Interviewer: How does a binder grip a surface where acidic side chains, greasy patches and exposed backbone lie close together? That is the problem at this site on a DUF1292 domain-containing protein from Paenibacillus.

The target sequence is: MSPQRGTKLKEKYGKFIELTSGDGSETAYRIMSEFQLGEHYYAALQSEAMREEGEVEMLRLVVGGEELQLENIESDEEWETAAEAYDTLCFDEHDS

The starting 64-residue minibinder is: HIYYSEELREAEREAKRLLEELRRQGFNATLGVRPLGGNVARATVIATRRGKLYLYIWEARLPQ

Backbone model:
């Protein structure tokens, strides 16, 4: 199953999305990637703190509704599959 | 998916409490727990309502 690059988040928010934390502050997350893989659409988001640690948060988007919704990927297997797709897309691009 | 430590149990309890409260208030919310490597796990609640997004993170050490 091959990932298909998309722009759903980037078209709406640009390169960064602001997420509200529990204390009410907002944190900017760079949209590192977004893609369709099978029946699901995924996004890899990275805050400045995550960038320093080399991490991303991989999330699933609920598409097709009027409102954008992000969800956790609860299955470890699904998460790893999405993470592998992300790595594949990063390898095929000359992003650094 | 279960990672065993007292610190992680406390983080999961807090995250689940927040998740239930957010859902009660009408948010579309989910909770995930996953390892980060190095004996650390992360619990994440992500919630959405009327186009606004919220992200809550706990990190916890795991036993060897």
């Amino acid at each position: 199953m091959s990932p298909q690059r998309g722009t759903k988040l980037k078209e709406k928010y640009g390169k960064f999305i602001e997420l509200t934390s529990g204390d009410g502050s907002e944190t900017a997350y760079r949209i590192m990637s977004e893609f369709q893989l099978g029946e699901h659409y995924y996004a890899a988001l990275q805050s400045e703190a995550m960038r320093e640690e080399g991490e991303v948060e991989m999330l699933r988007l609920v598409v097709g509704g009027e409102e954008l919704q992000l969800e956790n990927i609860e299955s470890d297997e699904e998460w790893e599959t999405a993470a592998e797709a992300y790595d594949t897309l990063c390898f095929d691009e000359h992003d650094s | 998916h279960i990672y065993y430590s007292e610190e992680l149990r406390e983080a999961e309890r807090e995250a689940k409490r927040l998740l239930e409260e957010l859902r009660r208030q009408g948010f579309n919310a989910t909770l995930g727990v996953r390892p980060l490597g190095g004996n650390v796990a992360r619990a994440t609640v992500i919630a959405t309502r009327r186009g606004k997004l919220y992200l809550y993170i706990w990190e916890a050490r795991l036993p060897q």

Designer: Water must be displaced without leaving polar groups unpaired, and this binder meets the site with three strands. All structures and binding effects here are computed estimates, untested by experiment.

Interviewer: The first substitution in the binder is P63E, at a loop proline with no stable target contact. Is my colleague right to expect poorer binding?

Designer: No, predicted binding is comparable, so the starting design remains the current lead. The glutamate finds no lasting partner either, which probably explains it.

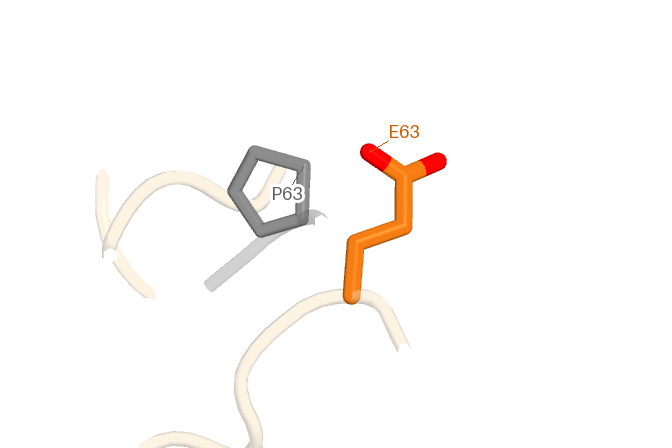
Binder substitution P63E, with no target residue near enough to draw; close-ups show old side chains in gray, new ones in orange and target residues in blue. Only one of the repeated predictions is pictured each time, with dashes for its possible hydrogen bonds; a bond that most other predictions lack is treated as absent in the text.

Interviewer: I46K changes a second-strand isoleucine that rests against target L59, L70, E71 and N72. Which binds more tightly, the variant or the current lead?

Designer: The lead, by a wide predicted margin. The variant has no reliable modeled placement. Burying a charge against two leucines is probably costly, even on an acidic target.

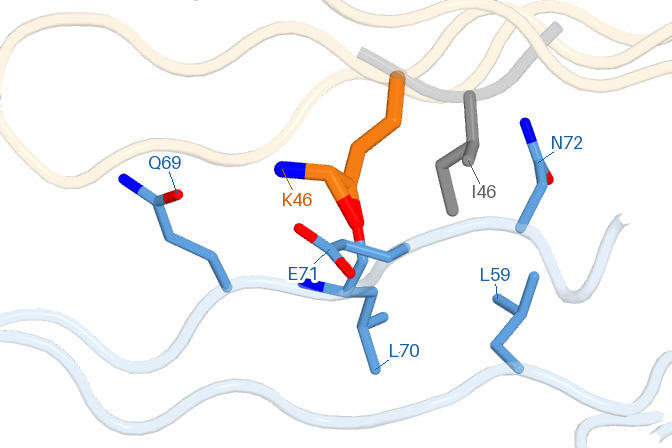
Binder substitution I46K with target L59, L70, E71 and N72.

Interviewer: Next come L31S and L55A. Binder L31, on the first strand, grazes target N72 and E74. L55, on the third, touches target L19 and Y29 and pairs backbones with T20. What affinity change is expected?

Designer: A decrease. The bound arrangement is uncertain, and with two leucines removed together, this step cannot assign the loss to either.

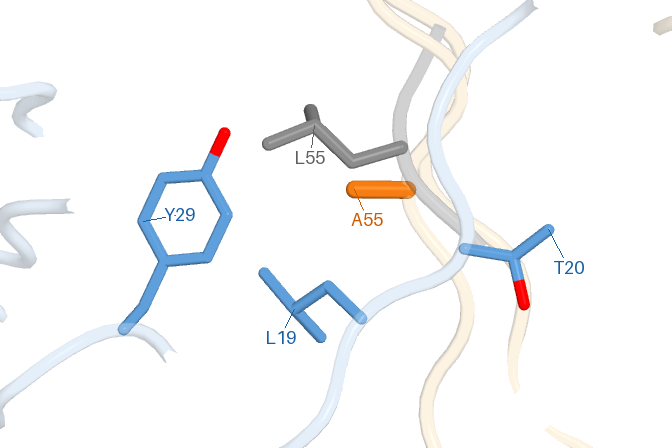
Binder substitution L55A with target L19, T20 and Y29.

Interviewer: Take Y3R with T30H. Binder Y3 sits in a loop without steady target contact, while first-strand T30 lies against target E71 and N72, hydrogen bonding to the latter. Is stronger binding predicted?

Designer: No, it appears weaker, and no dependable complex emerges. Histidine may be too bulky to reproduce threonine's hydrogen bonds, though Y3R could also contribute.

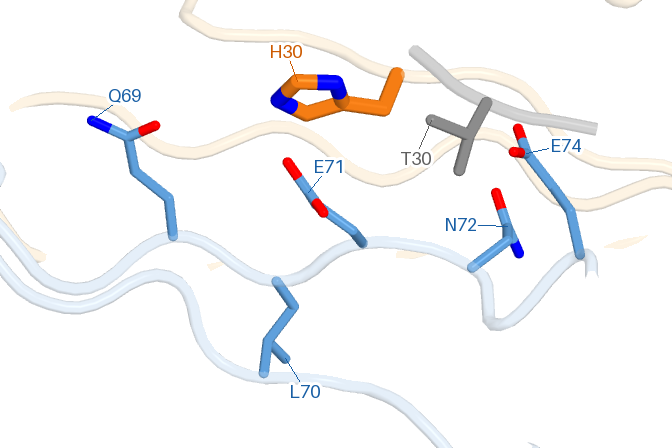
Binder substitution T30H with target E71, N72 and E74.

Interviewer: L53F alters a third-strand leucine that touches target I17 and L19 and pairs backbones with T20. My colleague expects poorer binding. Do you agree?

Designer: No, predicted binding is far stronger, and this becomes the current lead. Phenylalanine keeps those contacts and also reaches target Y13, Q69 and L70, so its ring seems to fill a largely hydrophobic pocket more completely. Elsewhere, binder Y56 loses contact with target S21, and binder E59 no longer sits near the like charge of target E55.

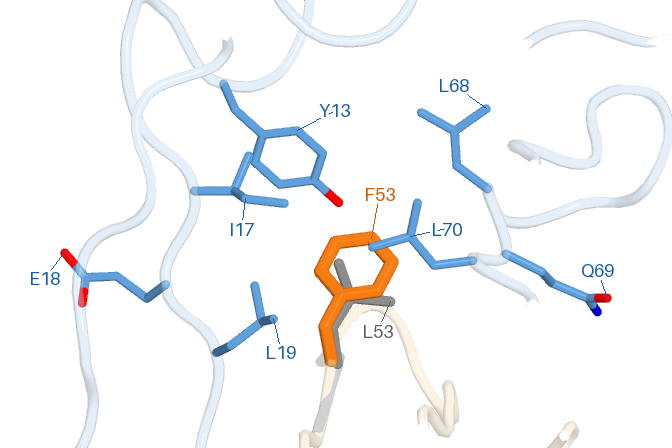
Binder substitution L53F with target Y13, I17, L19, Q69 and L70.

Interviewer: F53Y adds a hydroxyl to the ring in that pocket. Which binds more tightly, tyrosine or the current lead's phenylalanine?

Designer: Neither; they are predicted to be about equivalent, so F53 stays. Tyrosine keeps much of the packing and hydrogen bonds to target Y13 and the backbone of L68. Those bonds may only repay the cost of taking its hydroxyl out of water.

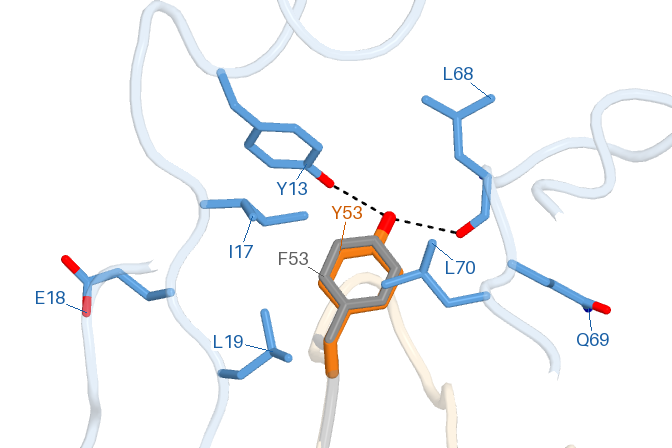
Binder substitution F53Y with target Y13, I17, L19, L68 and L70.

Interviewer: K52N and L55M both fall on the third strand. Binder K52 brushes target T20 and E26, and L55 still meets L19, Y29 and T20. What is the expected affinity change?

Designer: None to speak of, and neither is kept. Asparagine has no stable target contact, while methionine reproduces leucine's contacts, apparently serving as a similar greasy side chain.

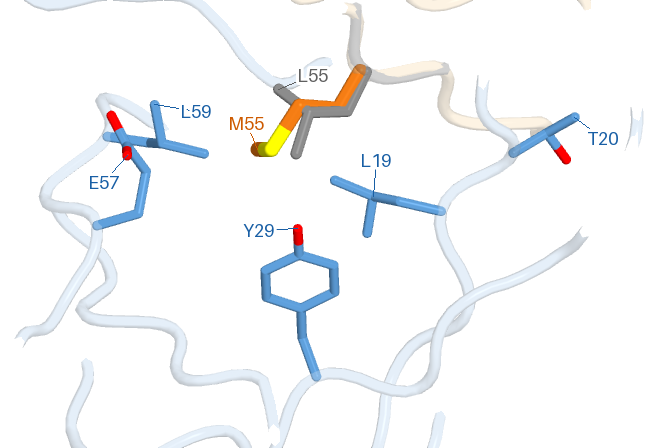
Binder substitution L55M with target L19, T20 and Y29.

Interviewer: F53R with L55I replaces the ring in the pocket and the leucine beside target L19 and Y29. Is this variant predicted to bind more strongly?

Designer: No, more weakly. Isoleucine retains leucine's contacts. Arginine touches target Y13 and I17 and hydrogen bonds to Y13, but gives up L19, Q69 and L70, while binder T48 loses its hold on target Q69 and L70. Poorer pocket filling is a plausible cause, although neither substitution is isolated.

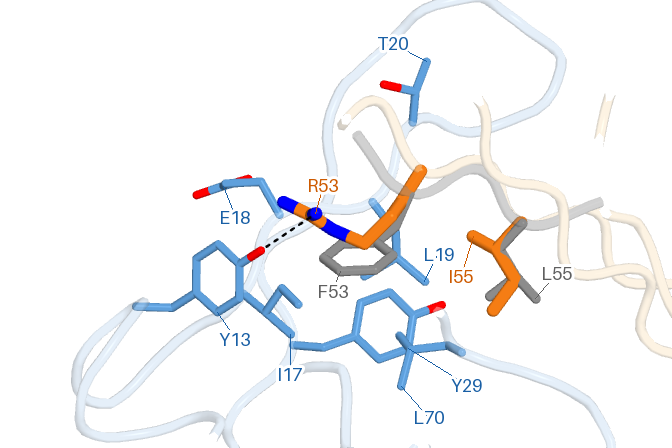
Binder substitutions F53R and L55I with target Y13, I17, L19, Y29 and L70.

Interviewer: Now L55A comes alone, trimming the leucine that touches target L19 and Y29. Is it true, as my colleague thinks, that binding suffers?

Designer: No, predicted binding improves, and A55 joins F53 in the current lead. Alanine loses target Y29 but keeps L19 and the backbone bond to T20. Backbone bonds to target N72 appear at binder T30 and T44, while one from L31 disappears. A smaller side chain may let the sheet settle better, but that bonding shift also occurs in variants with no gain, so the contacts do not fully explain it. The earlier loss with L31S may reflect that serine or the absence of F53.

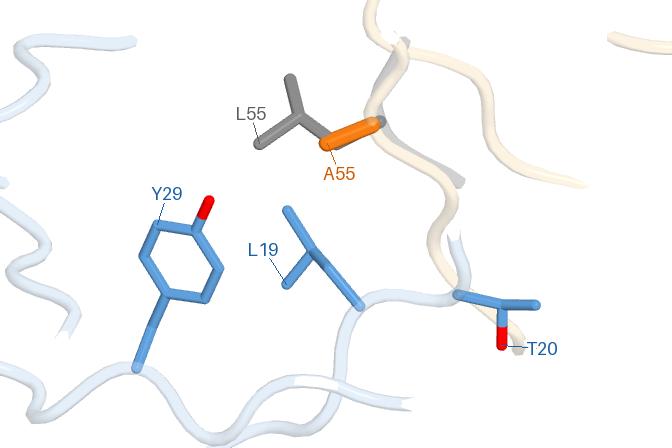
Binder substitution L55A with target L19, T20 and Y29.

Interviewer: Consider V45E with A55L. Binder V45, on the second strand, only skims target N72, and A55 contacts L19 and T20. Does the variant or the current lead bind more tightly?

Designer: The lead is predicted to be far tighter, and the variant cannot be placed with confidence. Restoring leucine undoes a gain, and glutamate may disturb the strand or the binder's core, though its share is unknown.

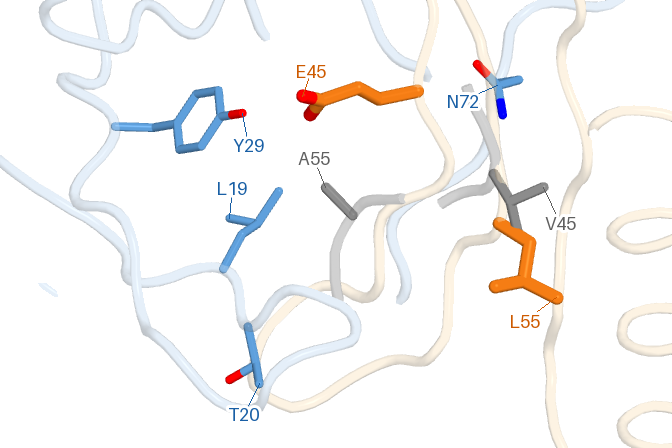
Binder substitutions A55L and V45E, laid onto the earlier design's pose, with target L19, T20, Y29 and N72.

Interviewer: L36R comes with T48L. First-strand L36 touches target E55, while second-strand T48 touches target Q69 and hydrogen bonds to the backbone of L70. What should happen to affinity?

Designer: A large decrease is predicted. Arginine still lies against target E55, and leucine meets E67 and Q69, but the bond to L70 is gone. Binder N28 and R34 also lose hydrogen bonds, to target E71 and I73 respectively. Removing threonine's hydroxyl may matter, but L36R cannot be ruled out.

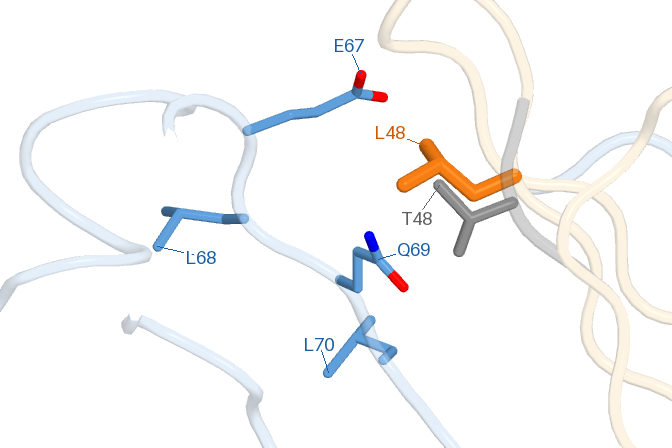
Binder substitution T48L with target E67, L68, Q69 and L70.

Interviewer: What about I46L with F53L? Binder I46 now contacts target L59, L70 and N72, and F53 sits among Y13, I17, L19 and L70. Is binding predicted to strengthen?

Designer: No, it appears far weaker, with no trustworthy bound structure. F53L reverses a large gain, which could account for much of this. Whether leucine alone would suit position 46 remains open.

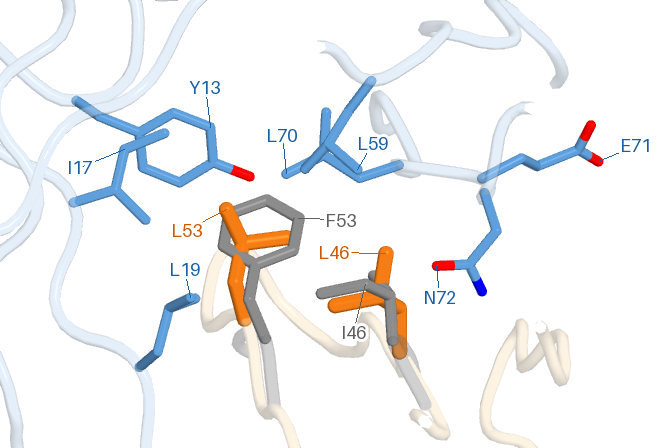
Binder substitutions F53L and I46L with target Y13, I17, L19, L59, L70 and N72.

Interviewer: T48S removes a methyl group from the threonine contacting target Q69 and L70. My colleague suspects weaker binding. What is your view?

Designer: Predicted binding is comparable, and T48 stays. Serine preserves both contacts, including the hydrogen bond, and the backbone of binder G51 gains a bond to target Y13. The methyl therefore seems dispensable when the hydroxyl remains.

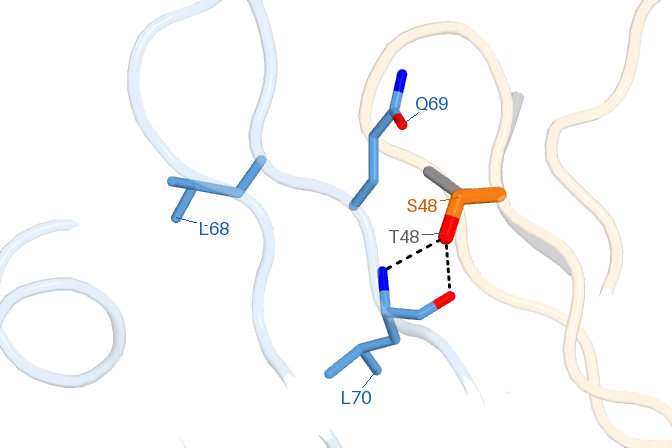
Binder substitution T48S with target L68, Q69 and L70.

Interviewer: Y56F changes a third-strand tyrosine lying against target S21 and G22. Which holds the target more tightly, this or the current lead?

Designer: Neither, as far as the predictions tell, so the lead stands. Phenylalanine touches the same two residues, suggesting that the hydroxyl adds little.

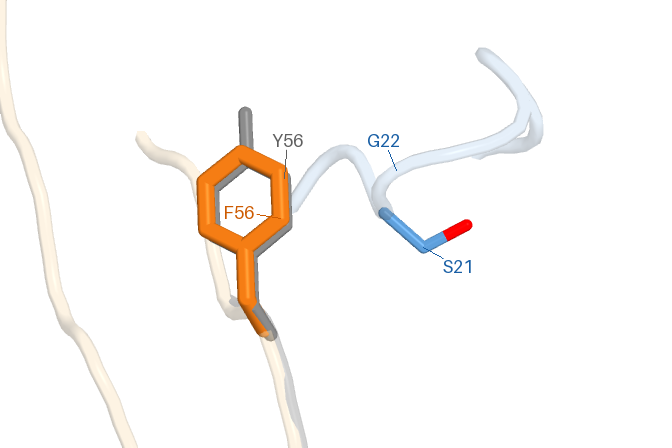
Binder substitution Y56F with target S21 and G22.

Interviewer: F53L with Y56T replaces both the ring in the pocket and the ring over target S21 and G22. What change in affinity is expected?

Designer: A large drop, and the modeled complex is too uncertain to read contacts from. That fits the earlier preference for an aromatic residue at 53, but leaves the separate effect of Y56T unknown.

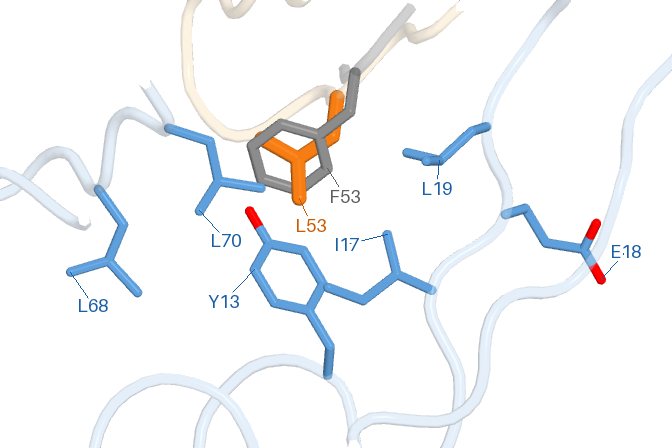
Binder substitution F53L with target Y13, I17, L19 and L70.

Interviewer: G37K and V40R change a loop glycine and a second-strand valine, neither in steady contact with the target. Is stronger binding predicted?

Designer: Yes, and both enter the current lead. R40 forms salt bridges with target E53 and E55, while K37 only brushes E53, G54 and E55. Charge complementarity probably helps, even though binder E59 is again close to target E55. The arginine has the clearer contacts, but the gain belongs to the pair.

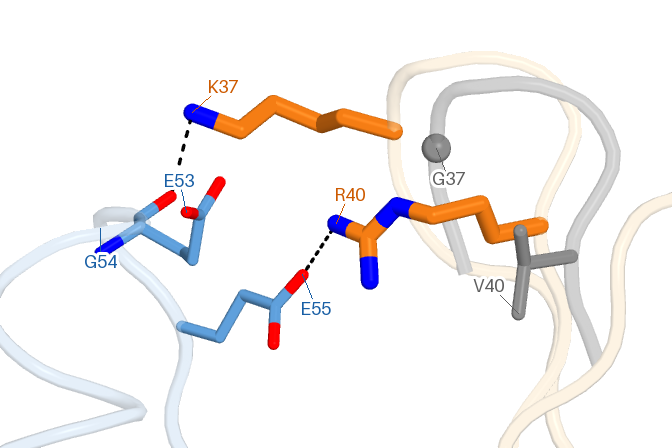
Binder substitutions V40R and G37K with target E53, G54 and E55.

Interviewer: Take N28T with F53A. First-strand N28 hydrogen bonds to target Q69 and E71, and F53 contacts Y13, I17, L19, L68, Q69 and L70. Is my colleague right to expect poorer binding?

Designer: Yes, the prediction agrees. Threonine touches target Q69 without either hydrogen bond, and alanine keeps only the backbone pairing with T20. Binder R40 and R42 also lose their salt bridges to target E55. The emptied pocket and the lost polar bonds could both contribute.

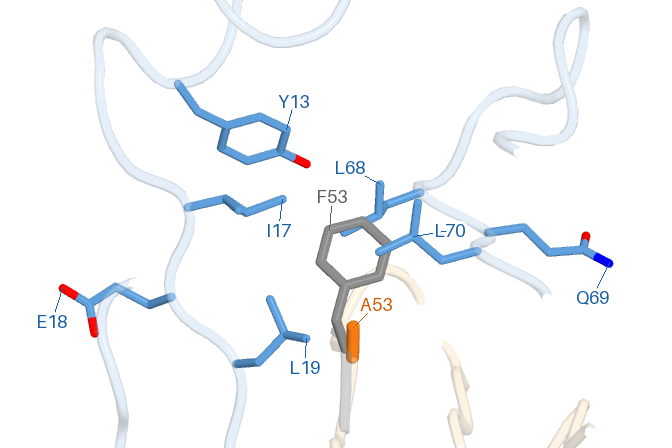
Binder substitution F53A with target Y13, I17, L19, L68, Q69 and L70.

Interviewer: Which design ranks highest overall?

Designer: The one carrying G37K, V40R, L53F and L55A. It is predicted to bind far better than the start, and its interface is modeled with confidence.

Its sequence is: HIYYSEELREAEREAKRLLEELRRQGFNATLGVRPLKGNRARATVIATRRGKFYAYIWEARLPQ

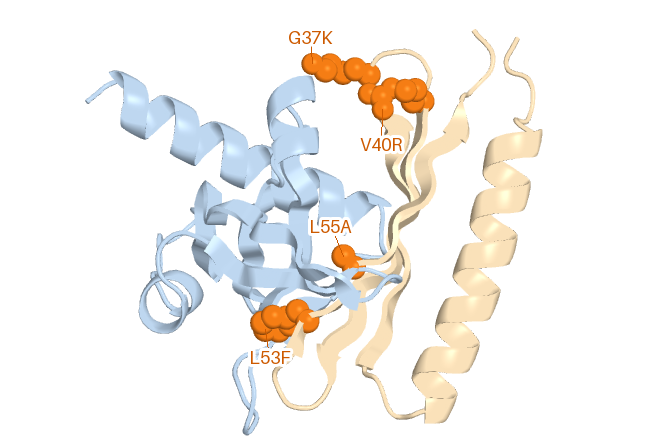
The whole final complex, with the target in pale blue, the binder in pale orange and side chains that differ from the start as orange spheres.

Interviewer: So what does this target want from a binder?

Designer: The predictions favor a strand that pairs backbones with target T20 through binder positions 53 and 55. Position 53 does best with phenylalanine or tyrosine, filling the pocket around target Y13, I17, L19 and L70. Alongside F53, alanine is preferred to leucine at 55. Isoleucine at 46 covers target L59 and L70, and either tyrosine or phenylalanine serves at 56.

Around that center, the favored design keeps polar partners: threonine at 48, or equally serine, for the backbone of target L70, N28 for target Q69 and E71, and T30 for target N72. Binder R34, R40 and R42 meet the acidic rim formed by target D76, E53 and E55.

The predictions argue against lysine at 46 and against giving up the ring at 53. More tentatively, since they appear only in paired substitutions, histidine at 30, serine at 31, glutamate at 45 and leucine at 48 are also best avoided.